The site considered here on 5-carboxymethyl-2-hydroxymuconate Delta-isomerase from Alphaproteobacteria poses a problem of mixed chemistry. Its largely helical surface sets numerous glutamates among basic and nonpolar residues, so a binder must accommodate both signs of charge while covering exposed hydrocarbon.

Target sequence: MAHAIVEYSENIENIINLQDLIDKIHQCCLETGVFPAQGMRTRGVKRELFRVGNVNEEAFFVHIQIKMGPGRKENEKQRAMEEIFSVLELETENLRKKAPVALSIEVNELPEKLRINNNNLRDFNSIS

Starting 92-residue minibinder: HEEVSPEEIERRKERFLEEFKEIVRRFEEEYEGVKDSSEVLRGYLETYRELYKKFLEILGDLEDDEDVMEFYRKLVDRLRAVMQEILRRNAQ

In silico complex, binder last:
Amino acid sequence: MAHAIVEYSENIENIINLQDLIDKIHQCCLETGVFPAQGMRTRGVKRELFRVGNVNEEAFFVHIQIKMGPGRKENEKQRAMEEIFSVLELETENLRKKAPVALSIEVNELPEKLRINNNNLRDFNSIS
Amino acid sequence: HEEVSPEEIERRKERFLEEFKEIVRRFEEEYEGVKDSSEVLRGYLETYRELYKKFLEILGDLEDDEDVMEFYRKLVDRLRAVMQEILRRNAQ
Repeated sequence: MAHAIVEYSENIENIINLQDLIDKIHQCCLETGVFPAQGMRTRGVKRELFRVGNVNEEAFFVHIQIKMGPGRKENEKQRAMEEIFSVLELETENLRKKAPVALSIEVNELPEKLRINNNNLRDFNSIS
Repeated sequence: HEEVSPEEIERRKERFLEEFKEIVRRFEEEYEGVKDSSEVLRGYLETYRELYKKFLEILGDLEDDEDVMEFYRKLVDRLRAVMQEILRRNAQ
């Protein structure tokens, strides 16, 4: 199983199509080959209460937390992290040209045994 | 699941490798001399998506085979190295 959690400042939702960003991040996660396709969950988390840096202008943030099962090589995790972050950079490029924006990403490994995963997504894929 | 022979898997890997080489060649040609790093990065991500679509077409039914997925990941690493070299070369 794997999770991509896209945490963002509330003020960004009227500027960026967040569902579109979520879809692009999810697609990138699949394309990396690092995460199981039917085990990948990507979601947004809105933050109504926040402060970003110490600037005079209205500021924005987006933080991506990847939670993944163990077993991938460090260089594979590094590549996936960088590719997912590149999607975020490109999707926020226009905003970053005219406003203060803090972007970040981190990857965390889930415990080997202290996790439970149960999903039926493979039961709904077409055979082709 | 056990219906795909090792010989068929190797034939599909060879087909995918041919697609990879063509995709890389087109990417290198299109972005040679392009100085805007954001433009190169966008092209890379589109190329990456194209490569994944080809993977799904040729090898997608084998996505639970770790050797197949390792083969795919090695080629993705190669594509990223190509993009990084283009960015380095074009910045000169």

All structures and binding outcomes below are computed rather than measured. Each design is made from, and compared with, the best one so far, called the template.

## Design 1: L45F+R80H

Binder Leu45, in helix 2, grazes target Val87 and Leu90, while binder Arg80, in helix 3, lies against target Arg79 and pairs with Glu82 and Glu83. Once L45F+R80H is made, the predicted interaction is greatly strengthened, and this design becomes the template. Phe45 covers target Glu83, Ser86, Val87 and Leu90, and His80 rests against target Arg79 and Glu83. Fuller packing, less positive charge beside Arg79, or both may be responsible.

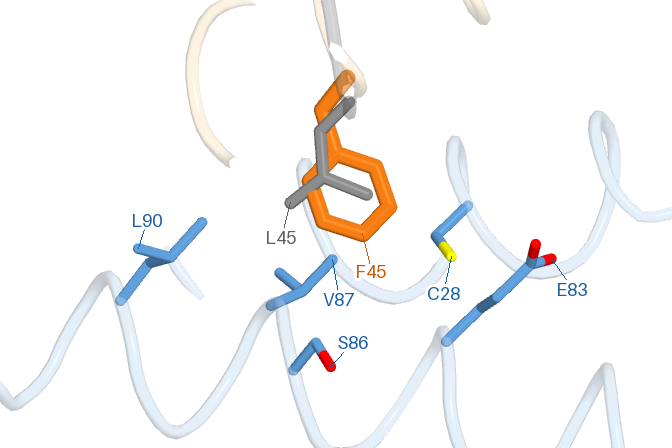
L45F near target Glu83, Ser86, Val87 and Leu90, with the old side chain gray, the new one orange and target residues blue. Only one of the repeated predictions is pictured each time, with dashes for its possible hydrogen bonds; the description keeps to bonds found in a majority of the models.

## Design 2: E2S+F45L+Y48V

Binder Glu2 has no persistent contact, Phe45 covers the patch just described, and Tyr48 touches target Glu31 and hydrogen-bonds to Arg79, Glu83 and the Thr32 backbone. Carrying E2S+F45L+Y48V, the binder is predicted to bind better than the template, and replaces it. Ser2 stays free, Leu45 now meets target Glu83, Ser86 and Val87, and Val48 touches only target Glu31. Removing the bulky tyrosine may let helix 2 settle more favorably, although that replacement is not tested alone.

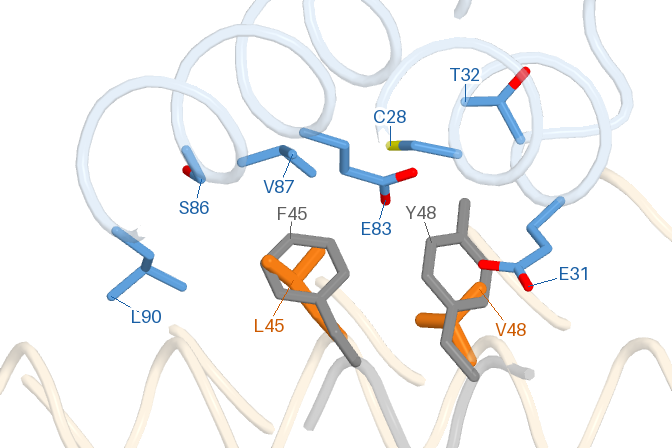
F45L+Y48V near target Glu31, Thr32, Glu83, Ser86 and Val87.

## Design 3: Y52V+V76D

Binder Tyr52 lies against target Leu30 and Glu31, and binder Val76 against target Arg79. The Y52V+V76D variant's modelled grip is far looser than before, so the template stands. The binder cannot be placed reliably, leaving no contacts to interpret. Loss of the aromatic ring and the cost of burying a carboxylate are both plausible causes.

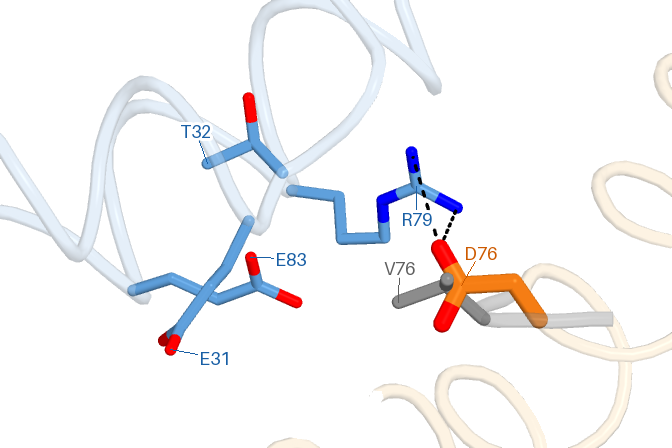
V76D near target Glu31, Thr32, Arg79 and Glu83.

## Design 4: R49M+D64E+R73E

Binder Arg49, Asp64 and Arg73 form salt bridges with target Glu31, Arg122 and Glu76, respectively. Arg73 also lies along target Gly33, Val34 and Arg72, hydrogen-bonding to the Gly33 backbone. The R49M+D64E+R73E change is predicted to hurt binding severely and is discarded. Met49 and Glu64 still touch their partners but without salt bridges. Glu73 pairs with target Arg79 yet sits near Glu76, so poorer overall charge matching is a likely cause.

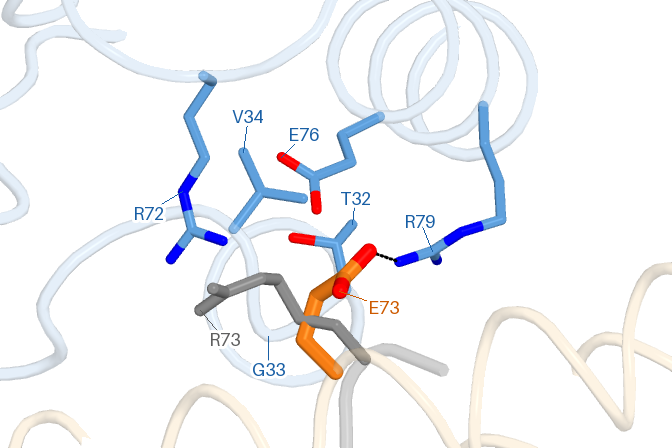
R73E near target Gly33, Val34, Arg72, Glu76 and Arg79.

## Design 5: D64E+R73L+V76I

Binder Asp64 and Arg73 pair with target Arg122 and Glu76, and binder Val76 touches target Arg79. The D64E+R73L+V76I variant will presumably bind much more weakly than the template, which is retained. Glu64 keeps the salt bridge and Ile76 the contact. Leu73 still covers target Gly33, Val34 and Arg72 but loses arginine's polar bonds, suggesting that packing alone is insufficient here.

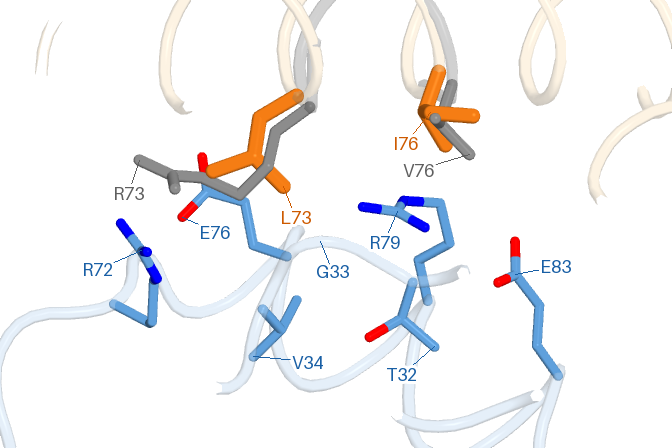
R73L+V76I near target Gly33, Val34, Arg72, Glu76 and Arg79.

## Design 6: R49E+R73V

Binder Arg49 and Arg73 offset the charges of target Glu31 and Glu76. Following R49E+R73V, the complex shows greatly impaired computed binding, and neither replacement is kept. Glu49 confronts target Glu31 with a like charge, while Val73 touches target Gly33 and Glu76 without pairing. Leaving both target carboxylates without their arginines probably explains the loss.

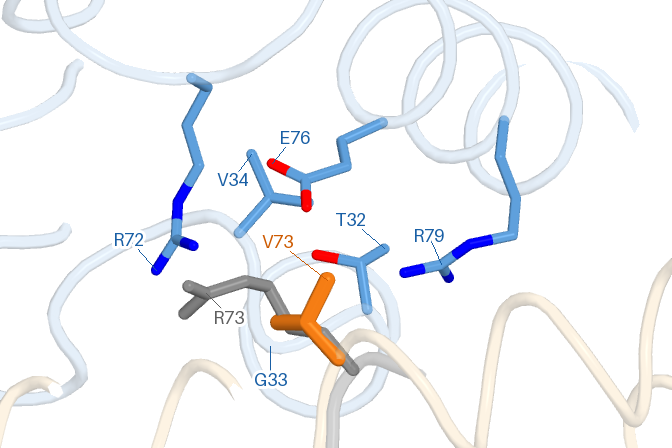
R73V near target Gly33, Val34 and Glu76.

## Design 7: L41V+Q84K

Binder Leu41 rests on target Ser86, and binder Gln84 only brushes target Glu82. Once L41V+Q84K is made, the modelled interaction is strengthened, giving a new template. Val41 largely withdraws from Ser86, and Lys84 forms a salt bridge with Glu82. The added pair may help, but its effect cannot be separated from that of the smaller side chain at binder position 41.

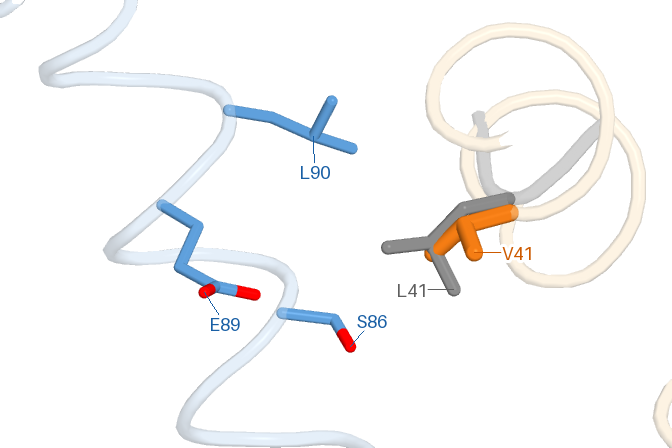
L41V near target Ser86, Glu89 and Leu90.

## Design 8: Y52F+R73N

Binder Tyr52 covers target Leu30 and Glu31, while binder Arg73 spans target Gly33, Val34 and Arg72 and pairs with Glu76. Carrying Y52F+R73N, the binder is expected to bind far worse than the template and is set aside. Phe52 preserves the ring's contacts. Asn73 hydrogen-bonds to target Glu76 and Arg79, but arginine's salt bridge disappears, as does that between binder Glu66 and target Arg72. Neutral hydrogen bonds seem a poor substitute for these pairs.

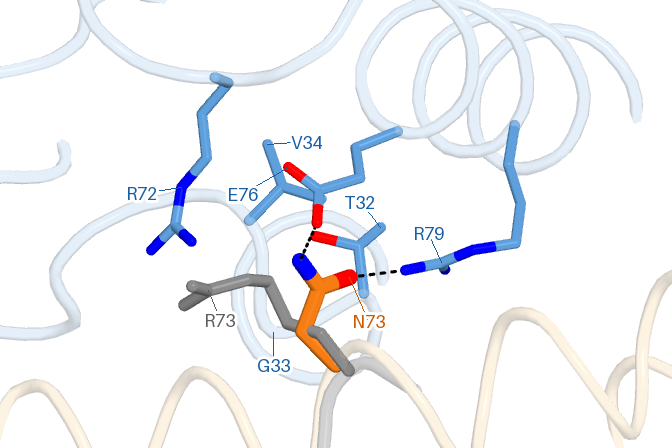
R73N near target Gly33, Arg72, Glu76 and Arg79.

## Design 9: S37P+S38K

Binder Ser37 makes no lasting contact, and Ser38 scarcely reaches target Leu90 and Glu93. The S37P+S38K variant's predicted grip is about as tight as before, so the template stays. Pro37 remains clear of the target, while Lys38 pairs with target Glu93. Because binder Arg42 already engages that glutamate, another cation may add little.

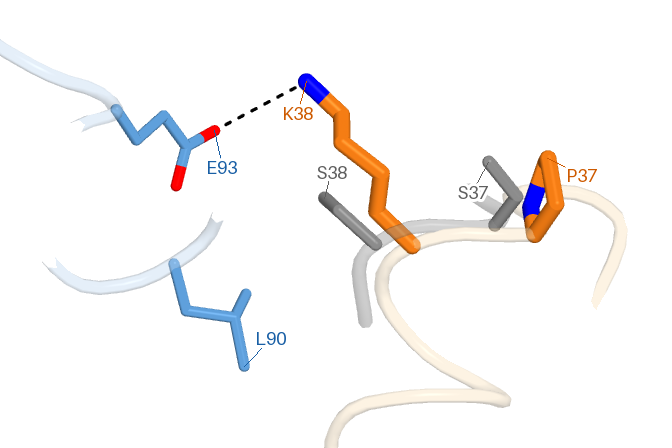
S37P+S38K with target Leu90 and Glu93.

## Design 10: Y44W+K84R

Binder Tyr44 touches and hydrogen-bonds to target Glu83, and binder Lys84 pairs with target Glu82. The Y44W+K84R change is roughly neutral for computed binding and is not adopted. Trp44 keeps the contact without the hydrogen bond, and Arg84 has no stable partner. Either these polar bonds contribute little or the larger ring offsets their loss, which cautions against crediting Lys84 alone for design 7.

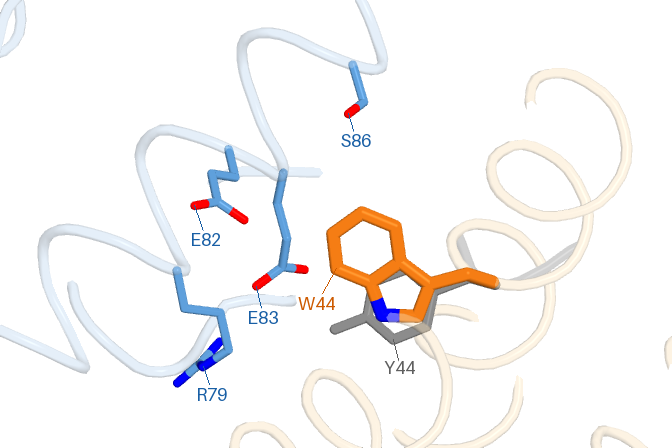
Y44W near target Arg79, Glu82, Glu83 and Ser86.

## Design 11: L45E+E66L+R73A

Binder Leu45 sits against target Glu83, Ser86 and Val87, while binder Glu66 and Arg73 pair with target Arg72 and Glu76. The L45E+E66L+R73A variant is expected to show much weaker binding than the template and is dropped. Glu45 only hydrogen-bonds to target Ser86, Leu66 disengages, and Ala73 hardly reaches the surface. Binder Arg42 also loses target Leu90 and Glu93, so the damage probably accumulates across both helices.

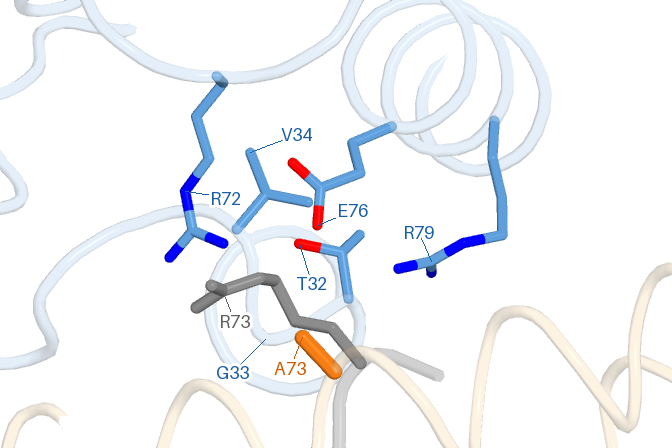
R73A near target Gly33, Arg72, Glu76 and Arg79.

## Design 12: L45Y+R49L

Binder Leu45 contacts target Glu83, Ser86 and Val87, and binder Arg49 pairs with target Glu31. Following L45Y+R49L, the complex shows sharply impaired predicted binding, leaving the template unchanged. Tyr45 shifts to target Cys28 and Val87, and Leu49 touches Glu31 without balancing its charge. Since phenylalanine is accommodated at binder position 45 in design 1, the added hydroxyl or the lost salt bridge is a likelier cause than the ring itself.

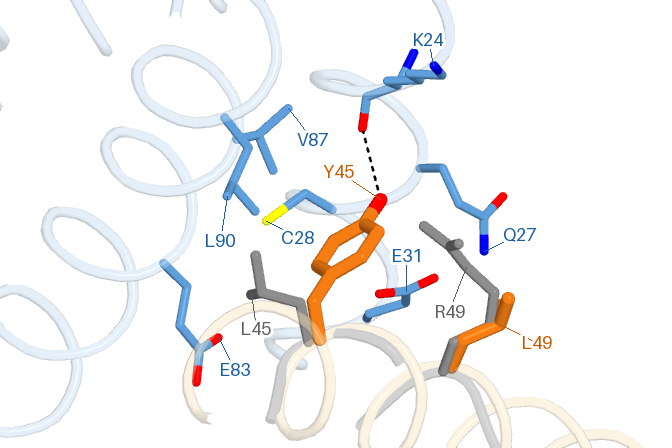
L45Y+R49L near target Cys28, Glu31, Glu83 and Val87.

## Design 13: Y52F+V76Q

Binder Tyr52 meets target Leu30 and Glu31, and binder Val76 meets target Arg79. Once Y52F+V76Q is made, the modelled interaction is essentially preserved, and the template is retained. Phe52 keeps the same contacts, while Gln76 only skims target Glu31, Thr32 and Arg79. The hydroxyl and the valine contact thus appear dispensable, suggesting that design 3 suffers from the missing ring or the added charge.

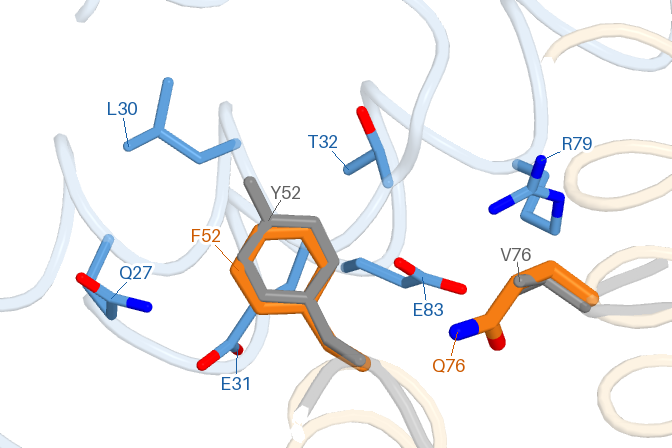
Y52F+V76Q near target Leu30, Glu31, Thr32 and Arg79.

## Design 14: Y44H+L45W+Y72V

Binder Tyr44 hydrogen-bonds to target Glu83, and binder Leu45 occupies the patch around target Val87. Binder Tyr72 covers target Gly33 and hydrogen-bonds to the Glu31 backbone. Carrying Y44H+L45W+Y72V, the binder is predicted to bind far worse than the template and is discarded. His44 keeps its contact but not the hydrogen bond, Trp45 reaches target Lys24, Val87 and Leu90, and Val72 loses touch. Binder Arg42 switches from target Glu93 to Glu91, hinting that the bulky indole displaces helix 2, although losing Tyr72 may matter as much.

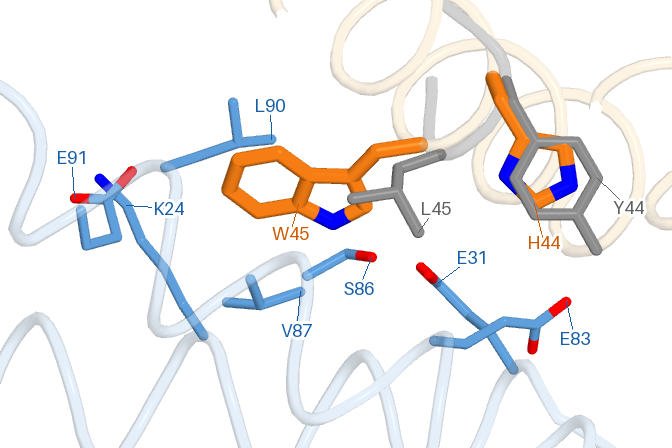
Y44H+L45W near target Lys24, Glu83, Val87, Leu90 and Glu91.

## Design 15: E3N+E63Q+R78Y

Binder Glu3 and Arg78 have no persistent target contacts, and binder Glu63 just grazes target Ala37. The E3N+E63Q+R78Y variant's computed grip is not appreciably tighter or looser, so the template stands. Asn3 and Tyr78 stay unengaged and Gln63 remains marginal, as expected of positions outside the main interface.

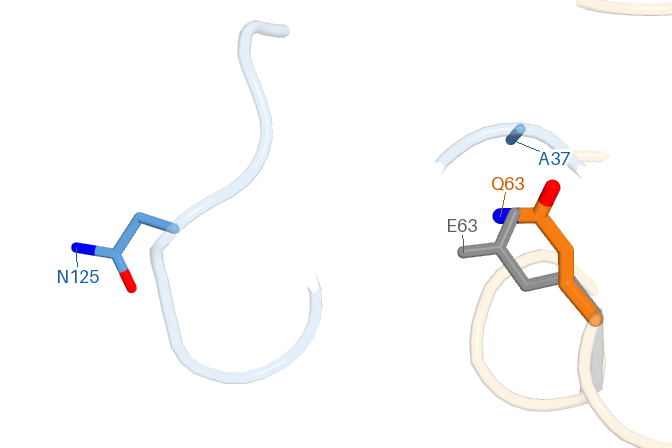
E63Q near target Ala37 and Asn125.

## Design 16: R49Y+E70D+H80E

Binder Arg49 pairs with target Glu31, binder Glu70 brushes target Lys73, and binder His80 touches target Arg79 and hydrogen-bonds to Glu82. The R49Y+E70D+H80E change is predicted to hurt binding greatly and is not kept. Tyr49 contacts target Gln27 and Glu31 without a salt bridge, while binder Asp70 and Glu80 approach target Glu76 and Glu82, respectively. Repulsion from these glutamates probably compounds the lost pairing.

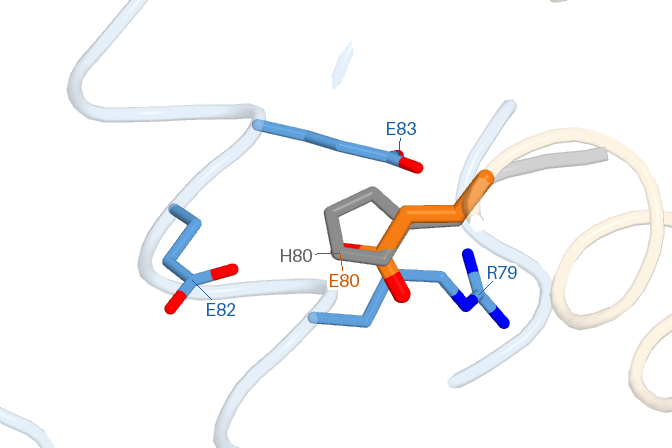
H80E near target Arg79, Glu82 and Glu83.

## What the predictions favor

Design 7 is the best overall, differing from the start by E2S+L41V+Y48V+R80H+Q84K. Its predicted binding is far better than that of the starting binder, and its interface is modelled with confidence.

Final sequence: HSEVSPEEIERRKERFLEEFKEIVRRFEEEYEGVKDSSEVVRGYLETVRELYKKFLEILGDLEDDEDVMEFYRKLVDRLHAVMKEILRRNAQ

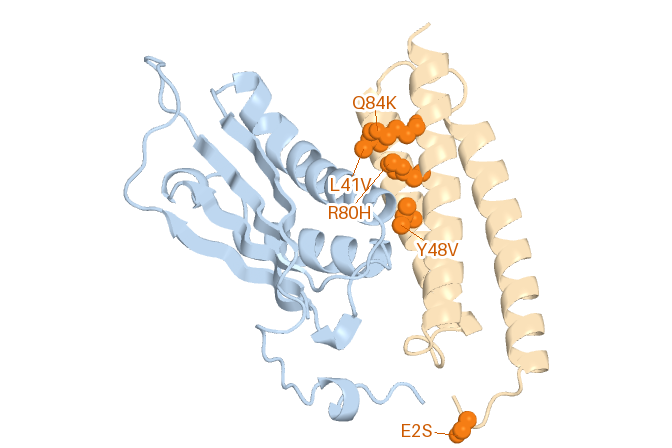
The final complex, with the target pale blue, the binder pale orange and side chains that differ from the start as orange spheres.

The predictions favor binder arginines at positions 49 and 73, facing target Glu31 and Glu76. Every design replacing either fares far worse, though always with other replacements present. Around them, the favored binder has leucine, or possibly phenylalanine, at 45 against target Val87, an aromatic ring at 52 against target Leu30, and tyrosine at 72 over target Gly33. Binder Arg42, Glu66 and Asp77 add salt bridges to target Glu93, Arg72 and Arg79.

Binder Val41, Val48, His80 and Lys84 accompany predicted gains without being individually tested, while positions 37, 38, 44, 76 and 84 tolerate some variation. The models argue against acidic binder residues at 45, 49, 73, 76 or 80, against tyrosine or tryptophan at 45, and against shrinking the rings at 52 or 72 to valine, all on the evidence of combined replacements.